# Mutating a minibinder against a Brevibacillus ORF6C domain-containing protein

Target, the ORF6C domain-containing protein from Brevibacillus: MQPSVRTQVAISYVTPEAMKMTIRFLEQFKQMREKLNQNKVVPLNDRQTIIQSLKLTAEMAEEMEEVKSLTETHGQKLTELEYKVERQITLDSGQQRNLQKAIARKVYELEIDQERRSELFRQLHREIKDRWGVSSYKDVRRKELEQVLRYVDAWMPRKVS

Starting minibinder: SKKALKKADKKVKKEFKKFKKAIKKAIKALESGDDSEEIMSAIRSLLRASESYFAARFPSFLLSLQ

Folding the sequences together gives this model.
């Protein structure tokens, strides 16, 4: 299975931009350390240069913290959206098989005769389609699967007319 | 590990506040320009605060640079 969109976005966004900002901080840190080691008294022009570098450093650090916060917020929104989509889309192959097996287990539990089982299969599929408003059991929504499974488990056939 | 992530995030926020304060102090001392010991003290505090912030913010990246 491919990684989620949330995971891929988070990995991509952190690696290149975080490295660039960290490299910039380290270079500014080295420059400040060198100036302090070479000179006890800092001339006015050097002071103004250091002030501008510190203001830029503060702006870059603030932006980095904002980007991290946005990345976390976007990851949470993507997870919520993923969950909502999963609940609104139809059954996947494994879920379809699960429901199919549940229907078969119920019908075989209720009837041993093959021809009579065929009628029970038709009736149960029809009731599922009618009750959940779908053209096929495959079109049941993922959020409804547990309800459908409970209905199948408790199902008793109606009289054939 | 959920508790450890919250603790690490809290530490980064704490160190970021200290780092911002140290920057403001250094800028103020540099703007005044009258007391070289105050300027040097503020810059030394800033270097210490920056190292603490970087260590908290980028622990794995800083380790890979060493």
């Amino acid at each position: 299975m491919q990684p989620s969109v949330r995971t891929q976005v988070a990995i991509s966004y952190v690696t290149p931009e975080a490295m660039k900002m960290t490299i910039r901080f380290l270079e500014q840190f080295k420059q400040m350390r060198e100036k302090l080691n070479q000179n006890k008294v800092v001339p006015l022009n050097d002071r103004q240069t250091i002030i501008q570098s510190l203001k830029l450093t503060a702006e870059m650090a603030e932006e980095m913290e904002e980007v991290k916060s946005l990345t976390e917020t976007h990851g949470q929104k993507l997870t919520e959206l993923e969950y909502k989509v999963e609940r609104q889309i139809t059954l996947d192959s494994g879920q379809q098989r699960n429901l199919q097996k549940a229907i078969a287990r119920k019908v075989y539990e209720l009837e041993i005769d093959q021809e009579r089982r065929s009628e029970l299969f038709r009736q149960l599929h029809r009731e599922i389609k009618d009750r959940w408003g779908v053209s096929s059991y495959k079109d049941v929504r993922r959020k409804e699967l547990e309800q459908v499974l409970r209905y199948v488990d408790a199902w008793m056939p109606r009289k054939v007319s | 590990s959920k508790k450890a992530l919250k603790k690490a995030d809290k530490k980064v926020k704490k160190e970021f506040k200290k780092f911002k304060k140290a920057i403001k102090k250094a800028i103020k001392a540099l703007e005044s320009g009258d007391d070289s010991e105050e300027i040097m003290s503020a810059i030394r505090s800033l270097l210490r605060a920056s190292e603490s912030y970087f260590a908290a913010r980028f622990p794995s990246f800083l380790l890979s640079l060493q």

All structures and binding outcomes here were computed, and none was measured.

## Trial 1: alanine 26 to phenylalanine, methionine 40 to threonine

The binder's Ala26 grazed target Leu54, and its Met40 packed against target Leu36. The model suggested that the two mutations left affinity far lower, so the starting design remained the incumbent. The variant had no reliable pose. A bulky ring may have crowded the helix face, or short, polar threonine may have covered Leu36 poorly.

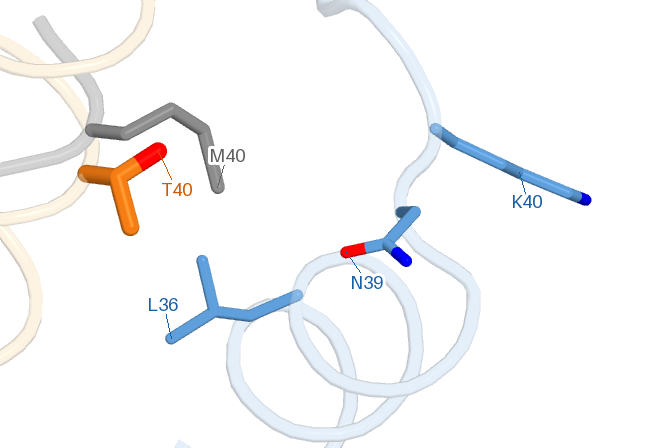
Methionine 40 to threonine near target Leu36, Asn39 and Lys40, with the old side chain gray, the new one orange and target residues blue. Dashes in these pictures mark polar contacts in a single prediction; some don't hold up in repeat predictions, and the text doesn't count them.

## Trial 2: glycine 33 to aspartate, arginine 57 to alanine

Gly33, in a binder loop, brushed target Arg47. Binder Arg57 lay against target Glu65 and Lys68, forming a salt bridge with the glutamate despite the lysine's like charge. Scored against the incumbent, the variant was predicted to bind worse. Its placement was uncertain, but alanine cannot form that bridge, and replacing glycine may have strained the loop.

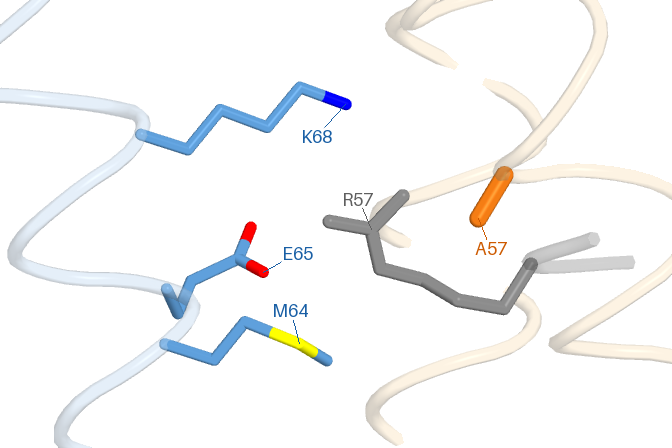
Arginine 57 to alanine, with target Met64, Glu65 and Lys68.

## Trial 3: phenylalanine 19 to tyrosine, tyrosine 53 to phenylalanine

Binder Phe19 made slight contact with target Thr57 and Ala61. Binder Tyr53 packed on target Met64 and Glu65 and hydrogen-bonded to the latter. Adding one hydroxyl and removing the other weakened predicted binding, and no dependable pose emerged. Losing the bond to Glu65 was a plausible cause, though neither mutation was tested alone.

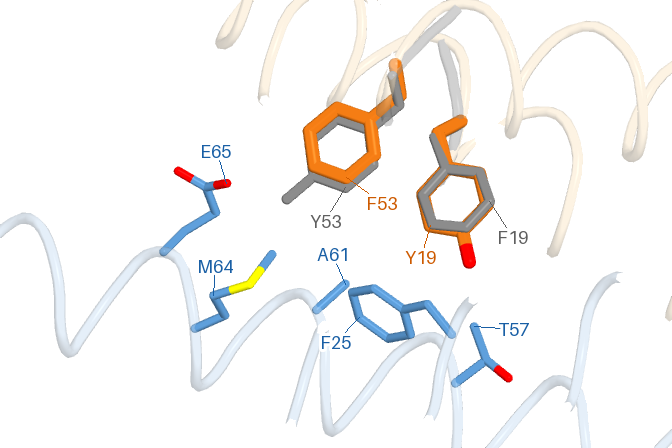
Tyrosine 53 to phenylalanine and phenylalanine 19 to tyrosine, overlaid on the earlier pose with target Phe25, Thr57, Ala61, Met64 and Glu65.

## Trial 4: alanine 26 to valine, isoleucine 27 to leucine

On the binder's first helix, Ala26 just reached target Leu54, while Ile27 rested on target Leu54 and Lys55. The mutations left a weaker binder in the prediction, without a settled pose. Both kept the patch hydrophobic, so shape may have mattered: valine is bulkier than alanine, and leucine branches farther out than isoleucine.

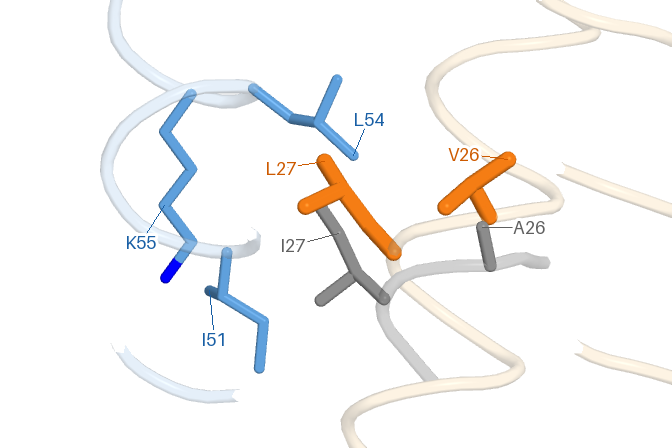
Isoleucine 27 to leucine and alanine 26 to valine, with target Ile51, Leu54 and Lys55.

## Trial 5: phenylalanine 16 to asparagine, glutamate 51 to valine

Binder Phe16 covered target Ala61, Glu62 and Glu65. Binder Glu51 lay against target Phe29 and formed a salt bridge with target Arg33. Against the incumbent, the computed verdict was worse. The model could not place the variant convincingly, perhaps because it lacked both a broad packing surface and a charge pair.

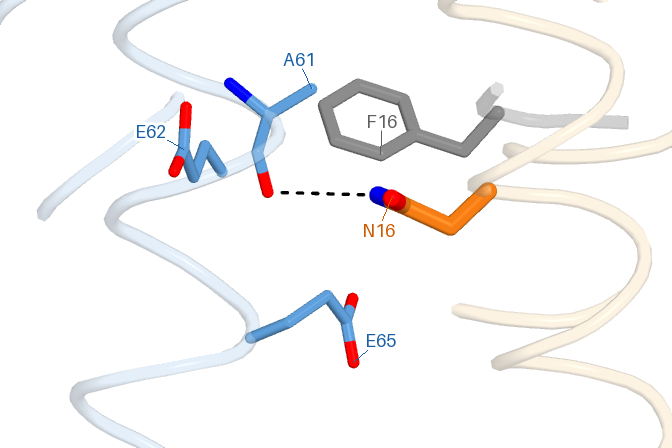
Phenylalanine 16 to asparagine, with target Ala61, Glu62 and Glu65.

## Trial 6: glutamate 31 to leucine, methionine 40 to glutamate

Binder Glu31 skimmed target Ile51 and Lys55, and binder Met40 sat on target Leu36. The model suggested that these mutations left affinity about where it was, and the incumbent stayed.

Leu31 packed on target Ile51, while Glu40 only brushed target Leu36 and Asn37. In a shifted pose, binder Ser36 and Ile39 picked up target Lys40 and Leu36 respectively, but contacts elsewhere fell away, including binder Asp9's salt bridge to target Lys68. Gains and losses probably cancelled.

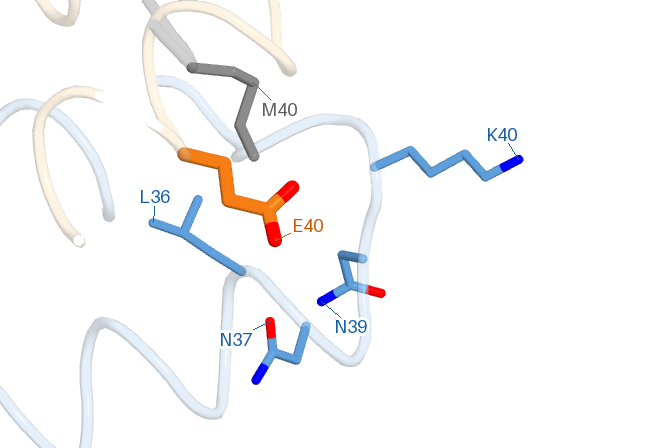
Methionine 40 to glutamate, with target Leu36, Asn37, Asn39 and Lys40.

## Trial 7: phenylalanine 16 to asparagine, tyrosine 53 to leucine

The binder's Phe16 and Tyr53 both leaned on target Glu65, with Phe16 also on target Ala61 and Glu62, and Tyr53 on target Met64. Compared with the incumbent, the variant's modelled binding was judged far worse. No trustworthy pose remained. Removing both rings, along with the tyrosine's hydrogen bond, likely stripped the cover from this stretch of target helix.

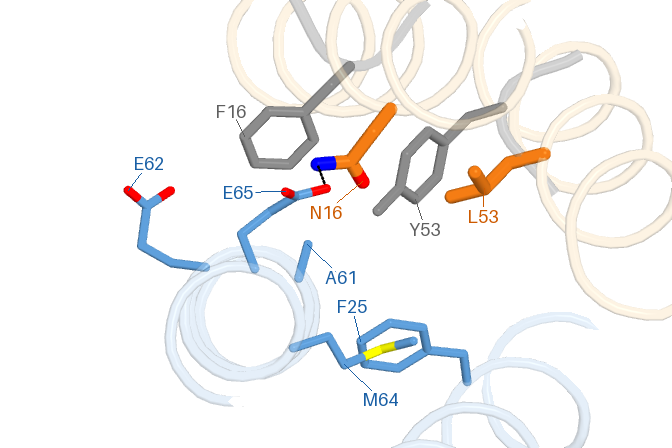
Phenylalanine 16 to asparagine and tyrosine 53 to leucine, with target Phe25, Ala61, Glu62, Met64 and Glu65.

## Trial 8: isoleucine 27 to leucine, serine 50 to tyrosine

Binder Ile27 packed against target Leu54 and Lys55, and binder Ser50 lightly touched target Phe29. The pair weakened predicted binding and gave no clear pose. Tyrosine may have been too large beside Phe29, although leucine 27 had now appeared in two weaker variants and was equally suspect.

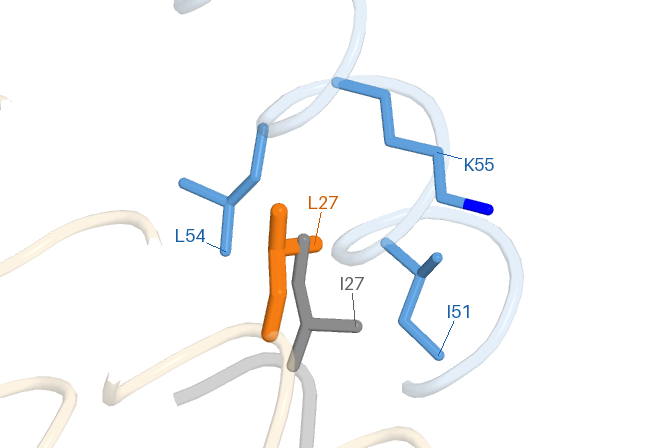
Isoleucine 27 to leucine, with target Ile51, Leu54 and Lys55.

## Trial 9: leucine 47 to lysine, glutamate 51 to methionine, tyrosine 53 to glutamate

On the binder's second helix, Leu47 and Glu51 both met target Phe29 and Arg33, Glu51 through a salt bridge to the arginine. Binder Tyr53 contacted target Met64 and Glu65. The mutations left a much weaker predicted binder that the model could not position reliably. Repulsion was a reasonable guess: lysine would approach Arg33 just as its acidic partner vanished, and glutamate would approach Glu65.

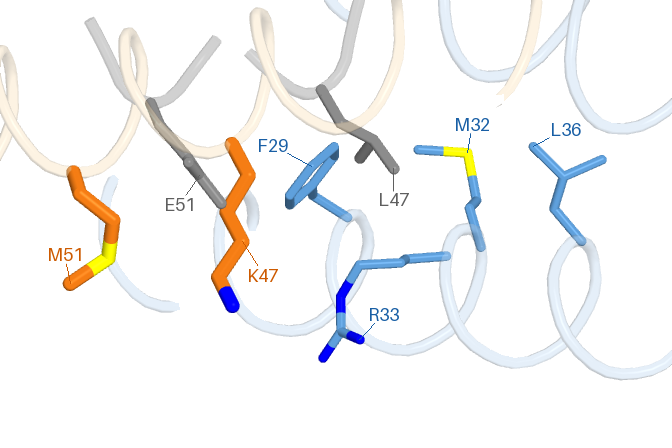
Leucine 47 to lysine and glutamate 51 to methionine, with target Phe29, Met32, Arg33 and Leu36.

## Trial 10: isoleucine 39 to valine, methionine 40 to isoleucine

Binder Ile39 grazed target Arg47, and its neighbour Met40 packed on target Leu36. Against the incumbent, the computed verdict was better, and this variant took its place.

Val39 packed on target Val42 and Ile40 on target Lys40, while binder Arg57 lost its packing on target Glu65 but kept the salt bridge. Both new side chains thus reached the loop between target helices, where valine and the hydrocarbon stem of lysine probably offered useful nonpolar surface.

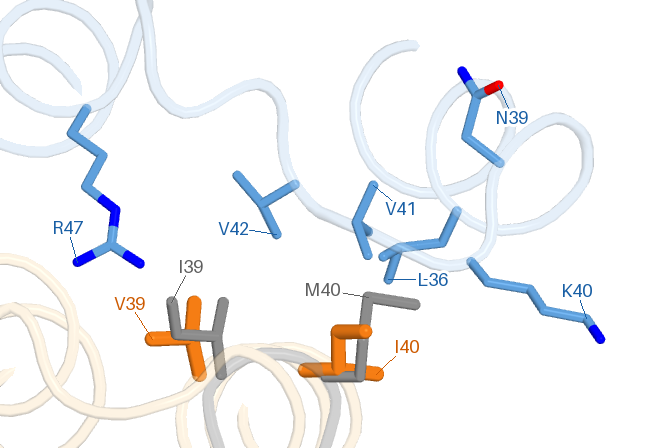
Methionine 40 to isoleucine and isoleucine 39 to valine, with target Leu36, the Asn39 to Val42 loop and Arg47.

## Trial 11: aspartate 9 to asparagine, leucine 30 to glutamate

Binder Asp9 formed a salt bridge with target Lys68 but also sat near target Glu72, a like charge. Binder Leu30 packed on target Arg47, Ile50 and Ile51. The model suggested that the mutations left affinity higher, and both joined the incumbent.

Asn9 had no steady partner, whereas Glu30 paired with target Arg47 and still packed on Ile51. The pose shifted, bringing binder Phe16 and Phe19 onto target Ala58 and breaking binder Lys20's bridge to target Glu62. The new charge pair may have helped, as may the relief of repulsion near Glu72.

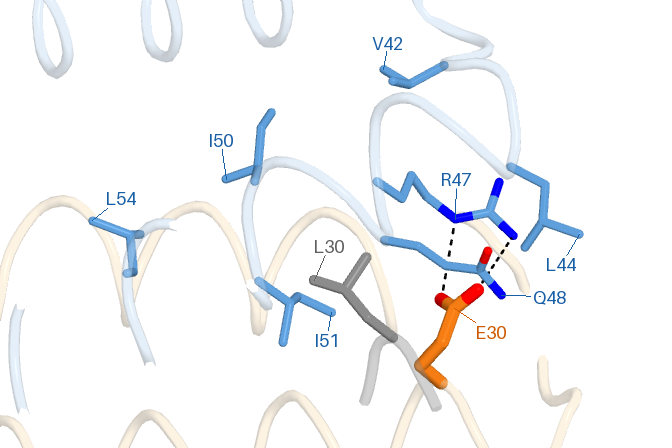
Leucine 30 to glutamate, with target Arg47, Ile50, Ile51 and their neighbours.

## Trial 12: valine 12 to asparagine, arginine 57 to serine

Binder Val12 brushed target Glu65, with which binder Arg57 formed a salt bridge close to target Lys68. Scored against the incumbent, the variant was predicted to bind worse.

Asn12 only grazed target Glu65 and Lys68, and Ser57 held no lasting contact. The pose moved, and although binder Asn9 gained a hydrogen bond to Lys68, binder Phe58 and Phe61 left target Ala18 and Thr22. Together with trial 2, this suggested that Arg57's bridge was worth the nearby like charge.

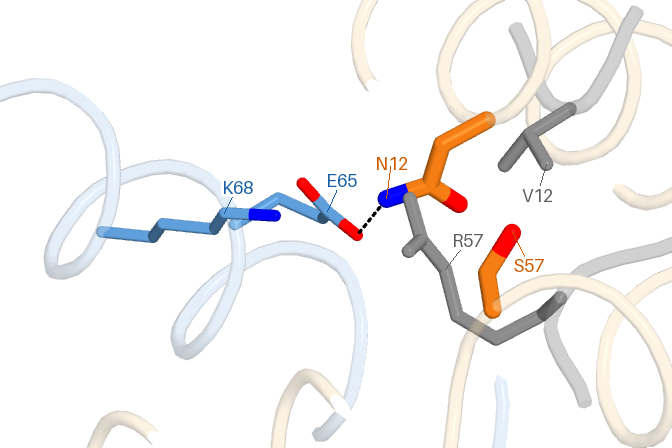
Arginine 57 to serine and valine 12 to asparagine, with target Glu65 and Lys68.

## Trial 13: glutamate 30 to asparagine, arginine 44 to leucine, leucine 47 to tyrosine

Binder Glu30 bridged to target Arg47 and packed on target Ile51. Binder Arg44 lay on target Leu36 and hydrogen-bonded to its backbone, while binder Leu47 nestled among target Phe29, Met32, Arg33 and Leu54. The mutations greatly weakened predicted binding.

Asn30 hydrogen-bonded to target Gln48, Leu44 packed on target Leu36 and Asn37, and Tyr47 added target Leu36 and Ile50 to that position's contacts. The extra packing apparently could not repay the lost salt bridge and backbone bond, or tyrosine fitted the hydrophobic site badly.

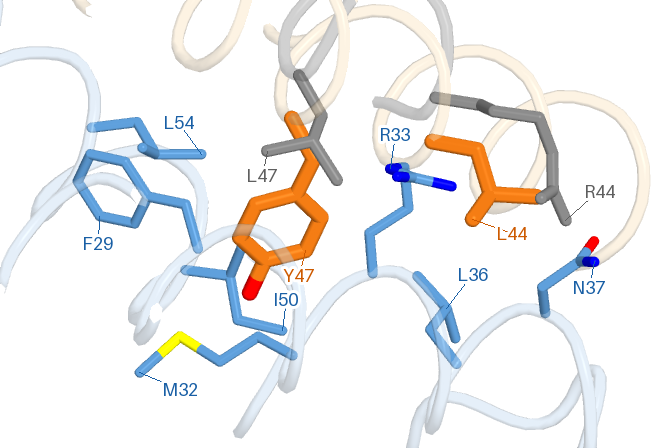
Leucine 47 to tyrosine and arginine 44 to leucine, with target Phe29, Met32, Arg33, Leu36, Asn37, Ile50 and Leu54.

## Trial 14: glutamate 30 to leucine, serine 50 to phenylalanine

Binder Glu30 engaged target Arg47 and Ile51, and binder Ser50 now rested against target Phe29. The mutations left a weaker binder in the model.

Leu30 regained its earlier packing, and Phe50 met target Leu26 and Phe29. The pose shifted, undoing several changes from trial 11, including the contacts of binder Phe16 and Phe19 with target Ala58. Losing the Arg47 bridge may have been responsible, though a ring at position 50 had also accompanied a loss in trial 8.

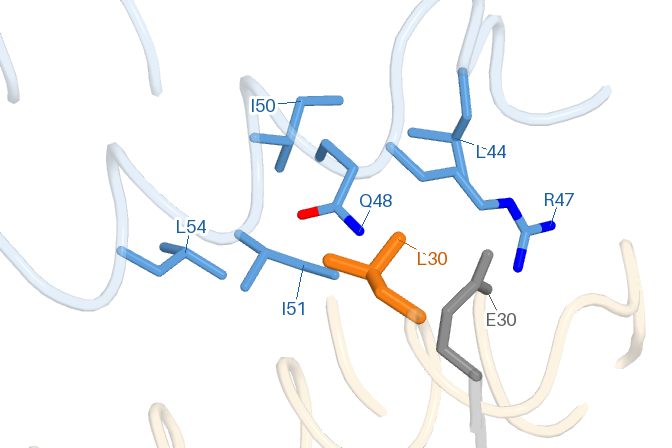
Glutamate 30 to leucine, with target Arg47, Ile50, Ile51 and nearby residues.

## Trial 15: lysine 20 to arginine, phenylalanine 54 to glutamine, phenylalanine 61 to alanine

Binder Lys20 only skimmed target Glu62. Binder Phe54 packed on target Phe25, Phe29 and Thr57, and binder Phe61 on target Thr22, Leu26 and Phe29. Against the incumbent, the computed verdict was far worse, with no credible pose. Removing two rings from a largely hydrophobic patch seemed a likelier cause than the conservative exchange of positive residues.

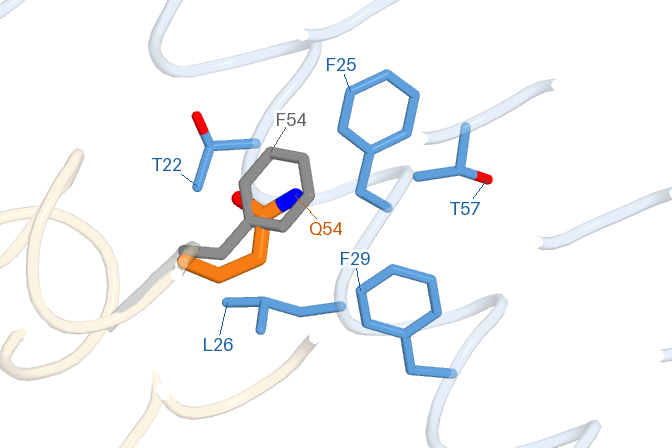
Phenylalanine 54 to glutamine, with target Thr22, Phe25, Leu26, Phe29 and Thr57.

## Trial 16: phenylalanine 16 to asparagine, leucine 47 to tyrosine

Binder Phe16 lay over target Ala58, Ala61 and Glu62, and binder Leu47 sat among target Phe29, Met32, Arg33 and Leu54. The model suggested that the mutations left affinity far lower, and it found no firm pose. Each had appeared only in weaker variants, consistent with position 16 needing a broad nonpolar face and position 47 a compact one.

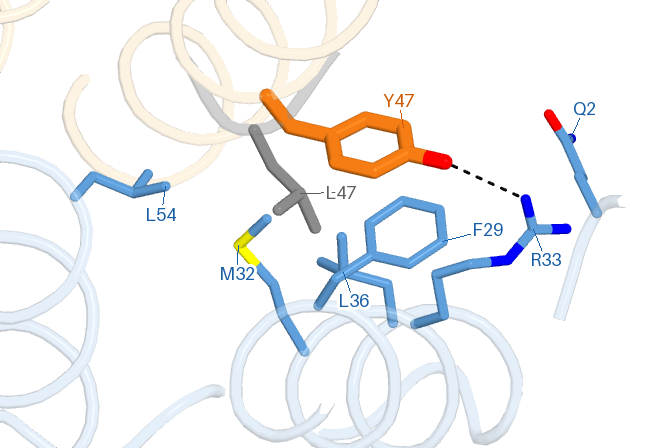
Leucine 47 to tyrosine, with target Gln2, Phe29, Met32, Arg33, Leu36 and Leu54.

## Trial 17: phenylalanine 19 to tyrosine, isoleucine 40 to methionine, serine 50 to alanine

Binder Phe19 packed on target Ala58, binder Ile40 on target Val42 and Arg47, and binder Ser50 on target Phe29. Scored against the incumbent, the variant was predicted to bind better and replaced it.

Tyr19 packed on target Leu54 and Ala58 and hydrogen-bonded to their backbone. Met40 extended to target Val41, and Ala50 stayed on Phe29. As the pose shifted, binder Lys20 recovered its bridge to target Glu62, while binder Tyr53 lost its hydrogen bond to target Glu65. Any of the three mutations could have helped. Tyrosine 19 had fared differently in trial 3, perhaps because of its companion mutation or the earlier pose.

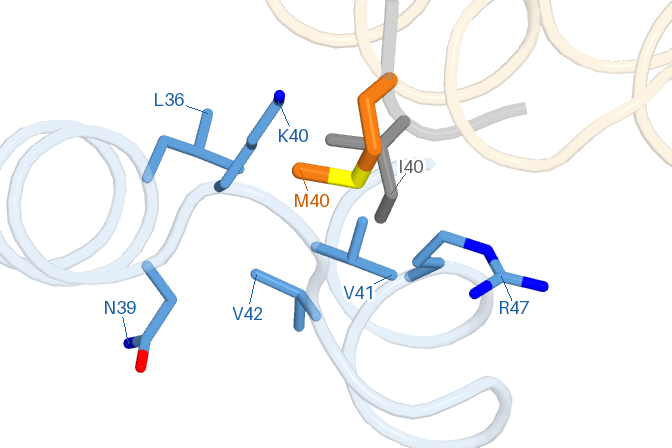
Isoleucine 40 to methionine, with target Leu36, the Asn39 to Val42 loop and Arg47.

## The resulting design

The trial 17 variant was the best overall: SKKALKKANKKVKKEFKKYKKAIKKAIKAEESGDDSEEVMSAIRSLLRAAESYFAARFPSFLLSLQ

It carried Asn9, Tyr19, Glu30, Val39 and Ala50, with position 40 back at methionine. It was predicted to bind far better than the starting design, with a confidently modelled interface.

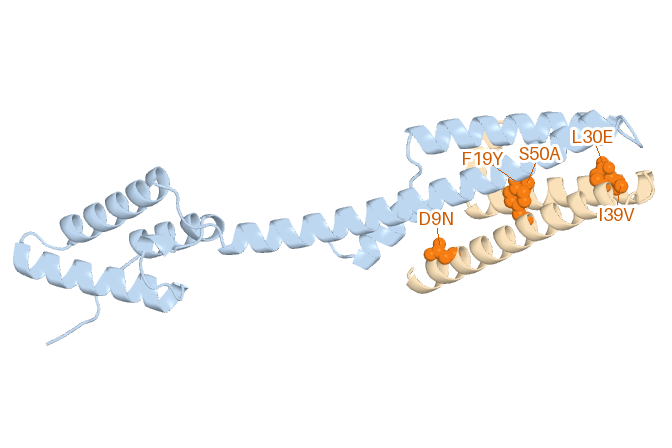
The whole final complex, with the target pale blue, the binder pale orange and side chains that differ from the start as orange spheres.

## What this target wants from a binder

Since mutations always came in groups, each preference is an inference. The predictions favored a hydrophobic centre, with binder Leu47 and Phe54 around target Phe29 and a small residue at binder position 50. Along the target helix from Ile51 to Glu62, they favored binder Phe16, Ala26 and Ile27, plus Tyr19 where it could reach the backbone. Nonpolar methionine or isoleucine at binder position 40 suited the target loop around Val42.

Around that centre, they favored complementary charges: binder Glu30 with target Arg47, binder Glu51 with target Arg33, binder Lys20 with target Glu62, and binder Arg57 with target Glu65. Binder Arg44 added hydrogen bonds to the target backbone.

They disfavored variants with small or polar replacements for binder Phe16, Phe54 or Phe61, any tested replacement of Tyr53, larger residues at 26, rings at 50, or lysine or tyrosine at 47. Added bulk was best avoided when it came at the cost of a salt bridge, even where it made new contacts.